# Tuning a minibinder against an archaeal SprT-like protein

The target was an SprT-like domain-containing protein from Archaea.

Target sequence: MGDDKVRGRVTRFVSATARASKVPKQPPLIPEGMLEHIESKLDVKEAPFLPHLARVRVIWLEIEADRLGNTHFEIPPHELEMRKRQHLPPGPVTIGIHPILADDSMLFAHTLVHELLHAAGLTEHNAKHADLVQEIAPSPKLSESPLLREIRDQALGQQEVKDWVCTHCGFIWNRTTVRAPSRCPKCARPFR

Starting binder: MDQELVKKYLEALKSKSKAERKEGIFQLALLADAEPDTYTAGEIMLIVGLQMVKDKAEDLRNQ

Predicted structure:
Amino acid sequence: MGDDKVRGRVTRFVSATARASKVPKQPPLIPEGMLEHIESKLDVKEAPFLPHLARVRVIWLEIEADRLGNTHFEIPPHELEMRKRQHLPPGPVTIGIHPILADDSMLFAHTLVHELLHAAGLTEHNAKHADLVQEIAPSPKLSESPLLREIRDQALGQQEVKDWVCTHCGFIWNRTTVRAPSRCPKCARPFR
Amino acid sequence: MDQELVKKYLEALKSKSKAERKEGIFQLALLADAEPDTYTAGEIMLIVGLQMVKDKAEDLRNQ
Repeated sequence: MGDDKVRGRVTRFVSATARASKVPKQPPLIPEGMLEHIESKLDVKEAPFLPHLARVRVIWLEIEADRLGNTHFEIPPHELEMRKRQHLPPGPVTIGIHPILADDSMLFAHTLVHELLHAAGLTEHNAKHADLVQEIAPSPKLSESPLLREIRDQALGQQEVKDWVCTHCGFIWNRTTVRAPSRCPKCARPFR
Repeated sequence: MDQELVKKYLEALKSKSKAERKEGIFQLALLADAEPDTYTAGEIMLIVGLQMVKDKAEDLRNQ
């Protein structure tokens, strides 16, 4: 015997991507002092393109982008490697940042520093790269980022959602999901 | 924070099953919400946010 009343709750889906659906009119700007901070932690031996960071173009990515940031060199990879070794300019470099970050300066700075290190020619995928990003522009704690808390609320707010209740024994699932559970963990009856 | 659960649900985000990814998203958010004053919770929520953006983009392409 099913109880149709439990399924009457309206679930309101709110997505962080919906809030970031508008790309800002102004291009993203490199925060004041950021390039100087990067320069204080690196030298041209480690990062051959460091002197050219001020010429990097920074743009917003499309809303549909599948990453928070990227660094694009117009120069093909084999020539880019030669330019690194010879300390020649990298040619045109473009950094893209996801518009979702427009509302969170700490995450914006964290992502931008990550991409600026790539643009500077720091090529090692190692703990040093990650440590430098964290040192220069630390990612926020969850408590420090309104954007991350909104994302948390949307992820958990699949629960604004439904607290599933077993119609047979009254067991309440402590964790909400979009899908109804198949069976009650207390009484083992199929949930409908 | 329970690192076995974190690993489990991070792996769930790699699933081709949308249902498994959504469960991973929810469970990771729950783990992060329990310890909001940690850098680890912030990192977890950033990963979750990126996955939600990817899943939203996939949904739009399929509609």

Every structure and binding outcome here is a prediction from a modeled interface, and none was measured.

1. The first design changed Glu23 to Gln in helix 2 of the binder, where the glutamate only grazed the target's Thr177. The mutation was computed to be about neutral, so the starting binder remained the current lead. Gln23 made similarly faint contact with the target's Gln159. Elsewhere, binder Val53 and Ala57 gained contact with target Asp66, while binder Leu46 lost target Leu68 and Leu148. Position 23 was probably too peripheral for its charge to matter much.

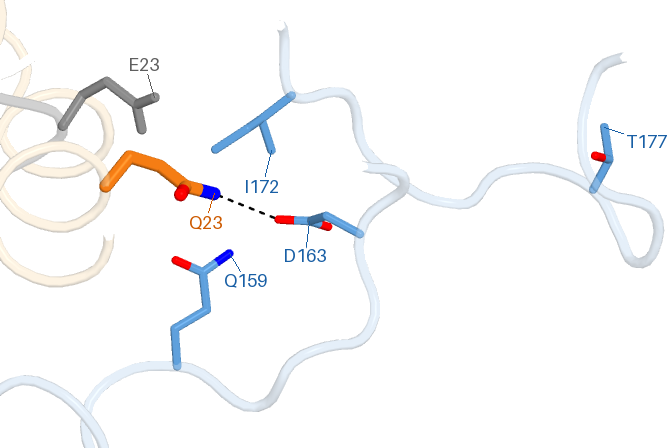
Glu23 to Gln, with the old side chain in gray, the new one in orange, and target residues Gln159, Asp163, Ile172 and Thr177 in blue. Throughout, dashed lines are the polar contacts of just the one model drawn; the text counts only contacts that most of the models share.

2. Next came Thr40 to Glu, early in the binder's helix 3, at a position with no lasting target contact. This was computed to be favorable, and the design became the current lead. Glu40 had no steady partner either, so the contacts did not explain the gain. One possibility is that it steadied the binder, since a negative charge often suits the first turn of a helix.

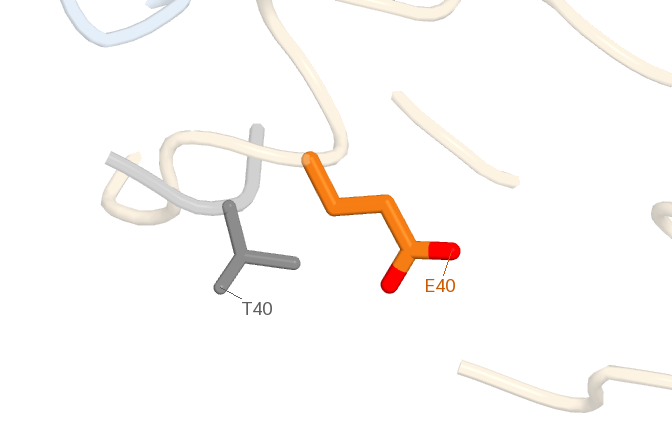
Thr40 to Glu, with no target residue near enough to be drawn.

3. Three binder mutations came together: Ala29 to Phe and Asp33 to Tyr in helix 2, and Met52 to Gln in helix 3. Ala29 had rested against target Leu156, Asp33 had formed a salt bridge with target Arg152, and Met52 had lain against target Thr17, Gln154 and Ala155. The combination was computed to be strongly unfavorable and was dropped. The binder could not be placed reliably, leaving no new contacts to read. Crowding by the aromatic rings, loss of the salt bridge and a more polar residue at 52 were all plausible causes, but none was tested alone.

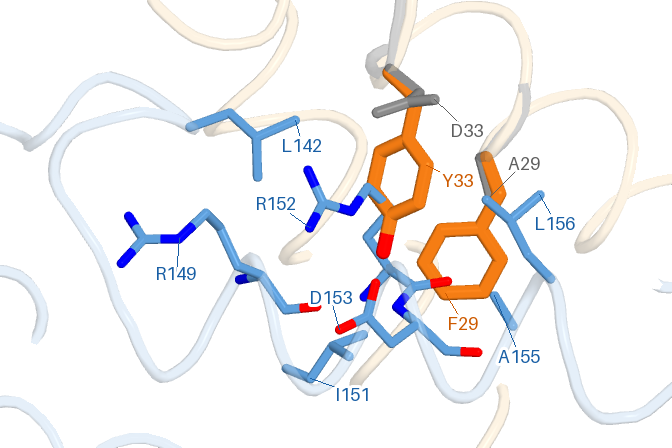
Asp33 to Tyr and Ala29 to Phe, overlaid on the earlier pose, with target residues including Leu142, Arg152, Ala155 and Leu156.

4. Thr38 to Arg altered the binder's loop between helices 2 and 3, where the threonine brushed target Lys141 and Leu142. The result was computed to be unfavorable, and Thr38 stayed. Arg38 only skimmed Lys141, and binder Leu46 lost its contact with target Leu148. Placing a positive charge near a lysine may have been the cost.

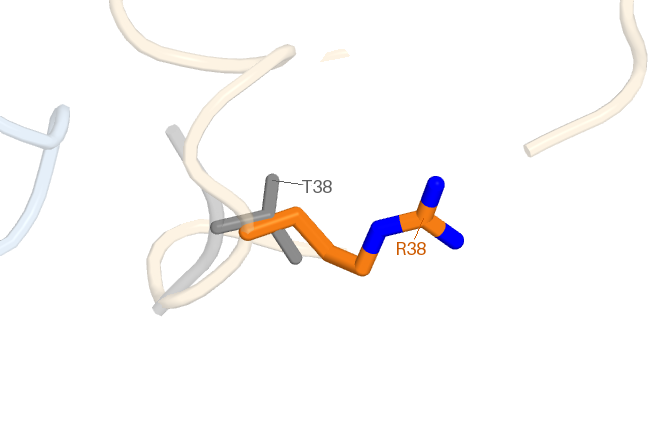
Thr38 to Arg, with the old binder overlaid on the new pose and no target residue close enough to show.

5. In helix 2, Leu30 to Ala shortened a binder side chain that leaned on the target's Leu156. The shortening was computed to be unfavorable and was not kept. Ala30 scarcely reached Leu156, and the contacts of helix 3 rearranged, with binder Leu46 losing target Leu68 and binder Ala57 trading target Glu64 for Asp66. Alanine probably offered too little bulk here, though the distant changes may also have counted.

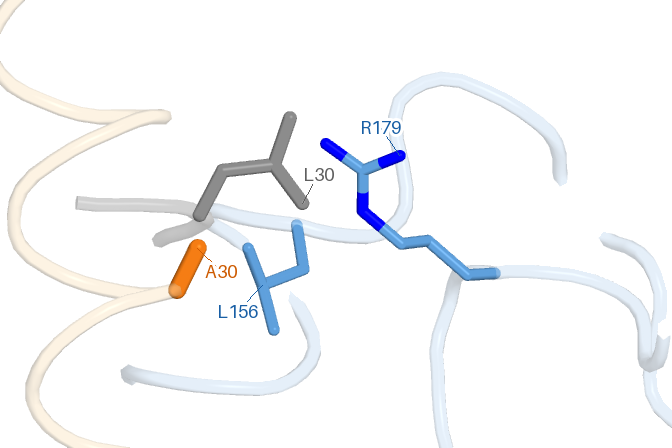
Leu30 to Ala, shown with target Leu156 and Arg179.

6. Ala57 to Asp changed a residue late in the binder's helix 3 that sat against target Glu64. Compared with the current lead, this was computed to be unfavorable, so alanine was retained. Asp57 held no steady contact with the target. The likely reason was repulsion, since this stretch of helix faced an acidic target loop carrying Glu64 and Asp66.

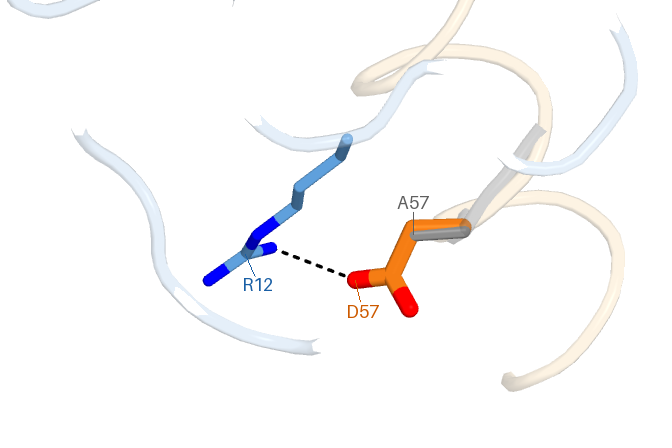
Ala57 to Asp, with the old binder overlaid on the new pose and target Arg12 drawn.

7. One turn farther along, Arg61 to Leu replaced a binder residue that formed a salt bridge with the same target Glu64. The swap was computed to be unfavorable, and Arg61 stayed. Leu61 found no lasting partner. Leucine has neither the reach nor the charge to pair with a carboxylate, so losing the bridge probably explained the result.

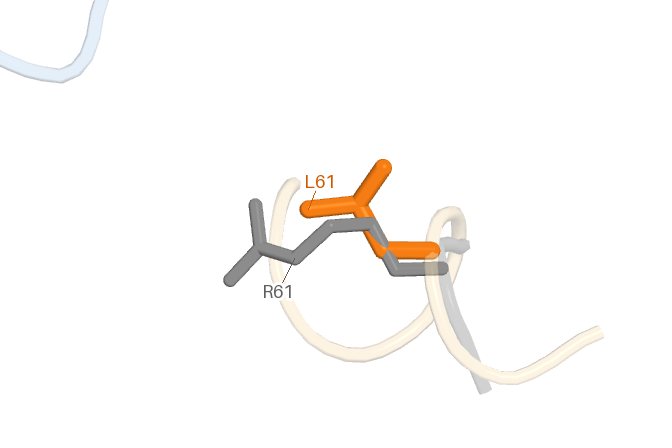
Arg61 to Leu, with the old binder superimposed on the new pose and no target residue within drawing range.

8. This design combined Leu30 to Trp in the binder's helix 2 with Met45 to Leu and Gly49 to Ala in helix 3. Leu30 had touched target Leu156, Met45 had nestled among target Leu142, Leu148, Ile151 and Arg152, and Gly49 had only grazed target Ile100 and Ile151. Together the mutations were computed to be favorable, and all three joined Glu40 in the current lead. Trp30 kept Leu156 and extended to target Val178 and Arg179, Leu45 kept the methionine's partners, and Ala49 settled against Ile151. Binder Tyr39 gained target Gln134, while binder Pro36 and Asp37 lost their hydrogen bonds to target Ser143. Fuller nonpolar packing may have helped, as may alanine's greater preference for helices over glycine, but no single mutation could take the credit.

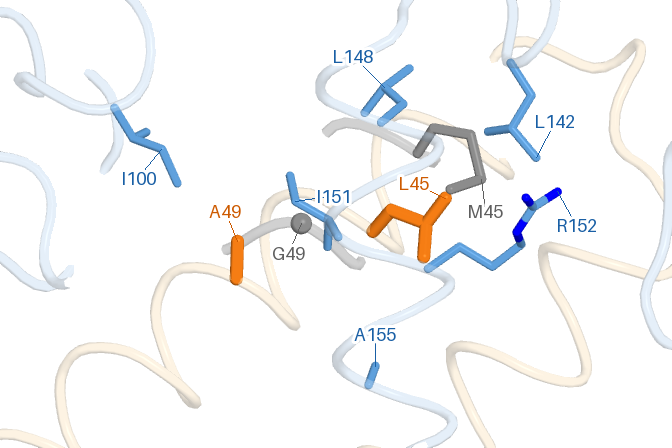
Met45 to Leu and Gly49 to Ala, with target residues including Ile100, Leu142, Leu148, Ile151 and Arg152.

9. Trp30 to Tyr, Ala34 to Ser and Asp37 to Lys changed the binder's helix 2 and the following loop. Trp30 had spanned target Leu156, Val178 and Arg179, Ala34 had also met Arg179, and Asp37 had lightly touched target Lys141. The set was computed to make little difference, and the current lead stood. Tyr30 only brushed Leu156, Ser34 had no steady partner, and Lys37 remained at the fringe of Lys141. Binder Tyr39 also lost target Gln134. The tryptophan's extra contacts therefore seemed dispensable with another bulky residue in its place, although the three mutations could have offset one another.

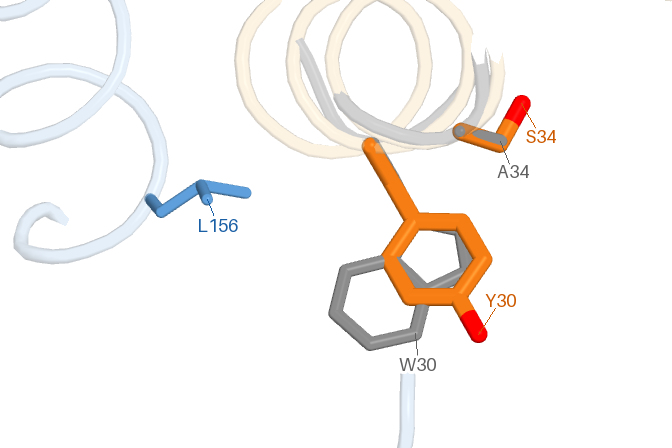
Trp30 to Tyr and Ala34 to Ser, with the old binder overlaid on the new pose and target Leu156 drawn.

10. Ala49 to Ile enlarged the binder residue in helix 3 that rested on target Ile151. Its effect was computed to be roughly neutral, so Ala49 was carried forward. Ile49 kept Ile151 and added target Leu68 and Leu147. Among other shifts, binder Leu45 lost Ile151, and binder Tyr39 lost target Gln134 and Ser139. This hydrophobic patch apparently had room for a larger side chain, but the gains and losses may have canceled out.

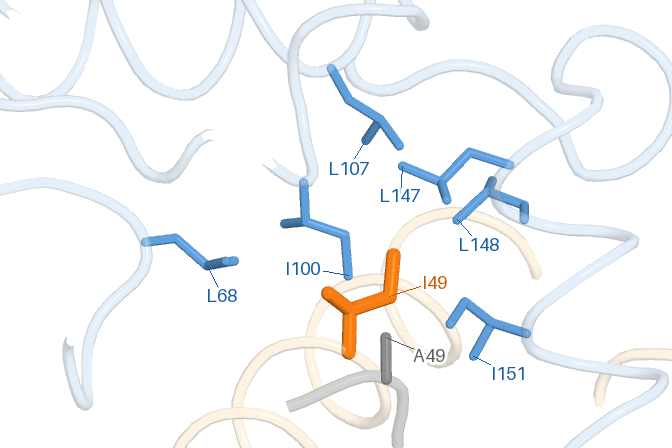
Ala49 to Ile, with target Leu68, Ile100, Leu107, Leu147, Leu148 and Ile151.

11. The next binder carried Leu31 to Ile in helix 2, Asp37 to Ser in the loop and Ala41 to Val in helix 3. Leu31 had no regular target partner, while Asp37 had grazed target Lys141 and Ala41 target Leu142. This design was computed to be highly unfavorable and was set aside. Ser37 lay against Lys141 and hydrogen bonded to the backbone of target Pro140 and Leu142, but Ile31 and Val41 made no steady contact. The binder shifted, bringing its Tyr39 to target His110, Thr111 and His114, and its Pro36 lost both packing and a backbone hydrogen bond with Leu142. That displacement may have outweighed the new bonds, though the mutation responsible was unclear.

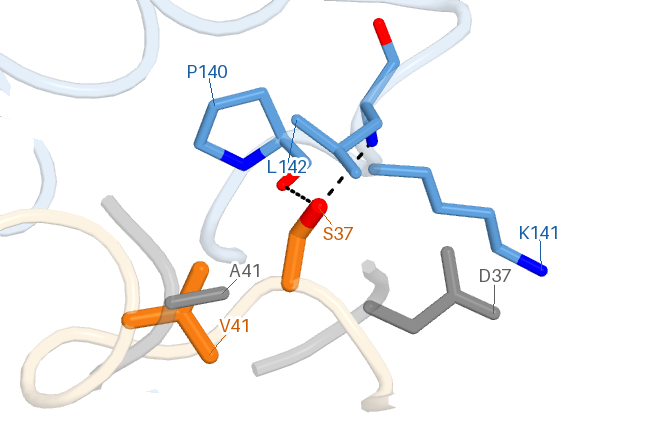
Asp37 to Ser and Ala41 to Val, with the old binder overlaid on the new pose beside target Pro140, Lys141 and Leu142.

12. Ala34 to Leu changed a residue near the end of the binder's helix 2 that touched target Arg179. The mutation was computed to be strongly unfavorable, and the current lead kept its alanine. Leu34 had no stable contact, and the binder moved, separating its Ala57 from target Glu64 and breaking its Arg61 salt bridge to the same residue. Those distant losses probably mattered, but the contacts did not reveal why leucine caused the movement.

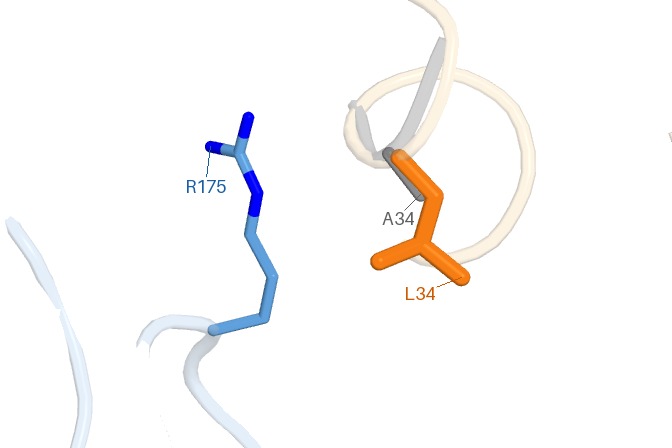
Ala34 to Leu, with the old binder superimposed on the new pose and target Arg175 drawn.

13. Near the end of the binder's helix 3, Leu60 to Glu replaced a residue with no consistent target contact. The change was computed to be favorable, and Glu60 became part of the current lead. It had no steady partner either, so direct contacts offered no explanation. Glutamate may simply have suited a likely exposed position better than an oily leucine did.

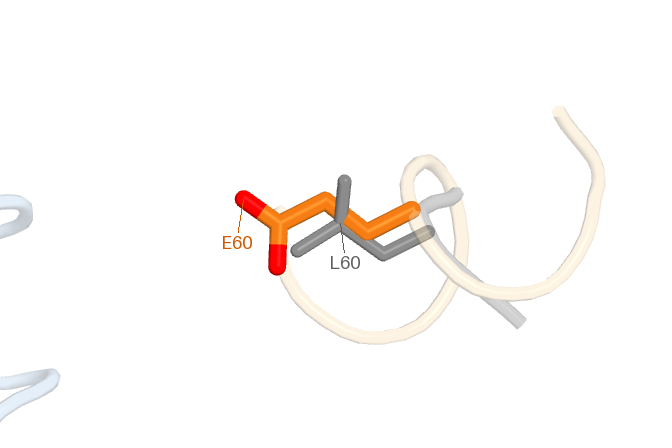
Leu60 to Glu, with no target residue close enough to appear.

14. Ala32 to Lys lengthened a residue in the binder's helix 2 that made only glancing contact with target Leu142. Computed to be unfavorable, the mutation was left behind. Lys32 just reached target Arg175. Binder Asp33 and Asp37 picked up contacts, but binder Pro36 and Leu45 both stopped packing against Leu142, and Asp37 lost its backbone hydrogen bond to target Lys141. Looser packing around Leu142, or repulsion from Arg175, could have been responsible.

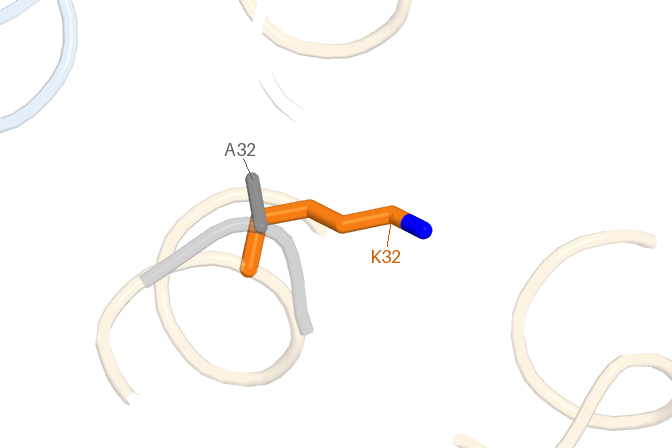
Ala32 to Lys, with no target residue near enough to be included.

15. Ala34 to Tyr revisited the end of the binder's helix 2, where the alanine no longer held a steady target contact in the current lead. The outcome was computed to be essentially unchanged, so Ala34 stayed. Tyr34 found no lasting partner. Binder Asp33 gained packing and a hydrogen bond to the backbone of target Val178, while binder Trp30 lost target Arg179. Because tyrosine was tolerated, size alone seemed unlikely to explain the earlier leucine result.

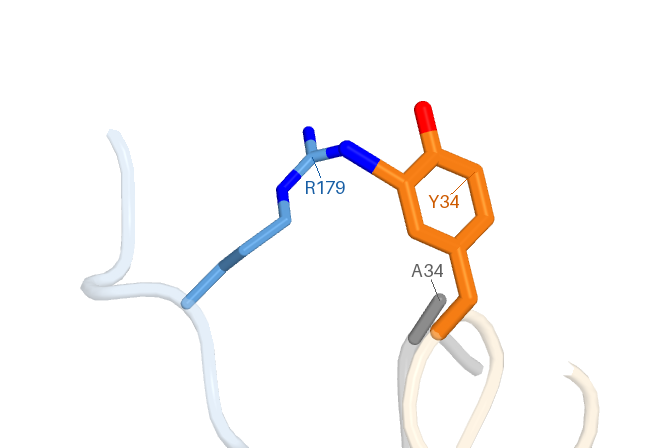
Ala34 to Tyr, shown with target Arg179.

Design 13 was the best overall, and its predicted binding was far more favorable than the starting binder's. It carried Leu30 to Trp, Thr40 to Glu, Met45 to Leu, Gly49 to Ala and Leu60 to Glu.

Final binder: MDQELVKKYLEALKSKSKAERKEGIFQLAWLADAEPDTYEAGEILLIVALQMVKDKAEDERNQ

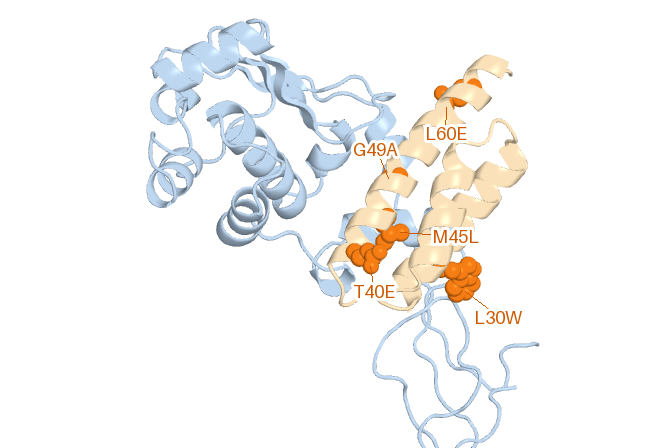
The whole final complex, with the target in pale blue, the binder in pale orange and the side chains that differ from the start as orange spheres.

For this target, the predictions favored a hydrophobic center flanked by paired charges. In helix 3, binder Leu45, Leu46, Ala49, Leu50, Met52 and Val53 covered a surface that included target Leu68, Leu107, Leu142, Leu148 and Ile151, with either alanine or isoleucine acceptable at 49. In helix 2, binder Ile25, Phe26, Ala29 and a bulky residue at 30 covered target Ala155 and Leu156. At the edges, binder Asp33 paired with target Arg152, while binder Lys54 and Arg61 paired with target Asp66 and Glu64, respectively. Glutamate was also favored at binder positions 40 and 60, without steady target contact.

The predictions argued against alanine at binder position 30, lysine at 32, arginine at 38, aspartate at 57, and leucine at 34 or 61. They also disfavored the combined changes at 29, 33 and 52, and at 31, 37 and 41. The largest computed losses came when the binder shifted or could not be placed, so the predictions favored keeping it seated, with its loop against target Leu142 and its positive charges facing the target's acidic loop.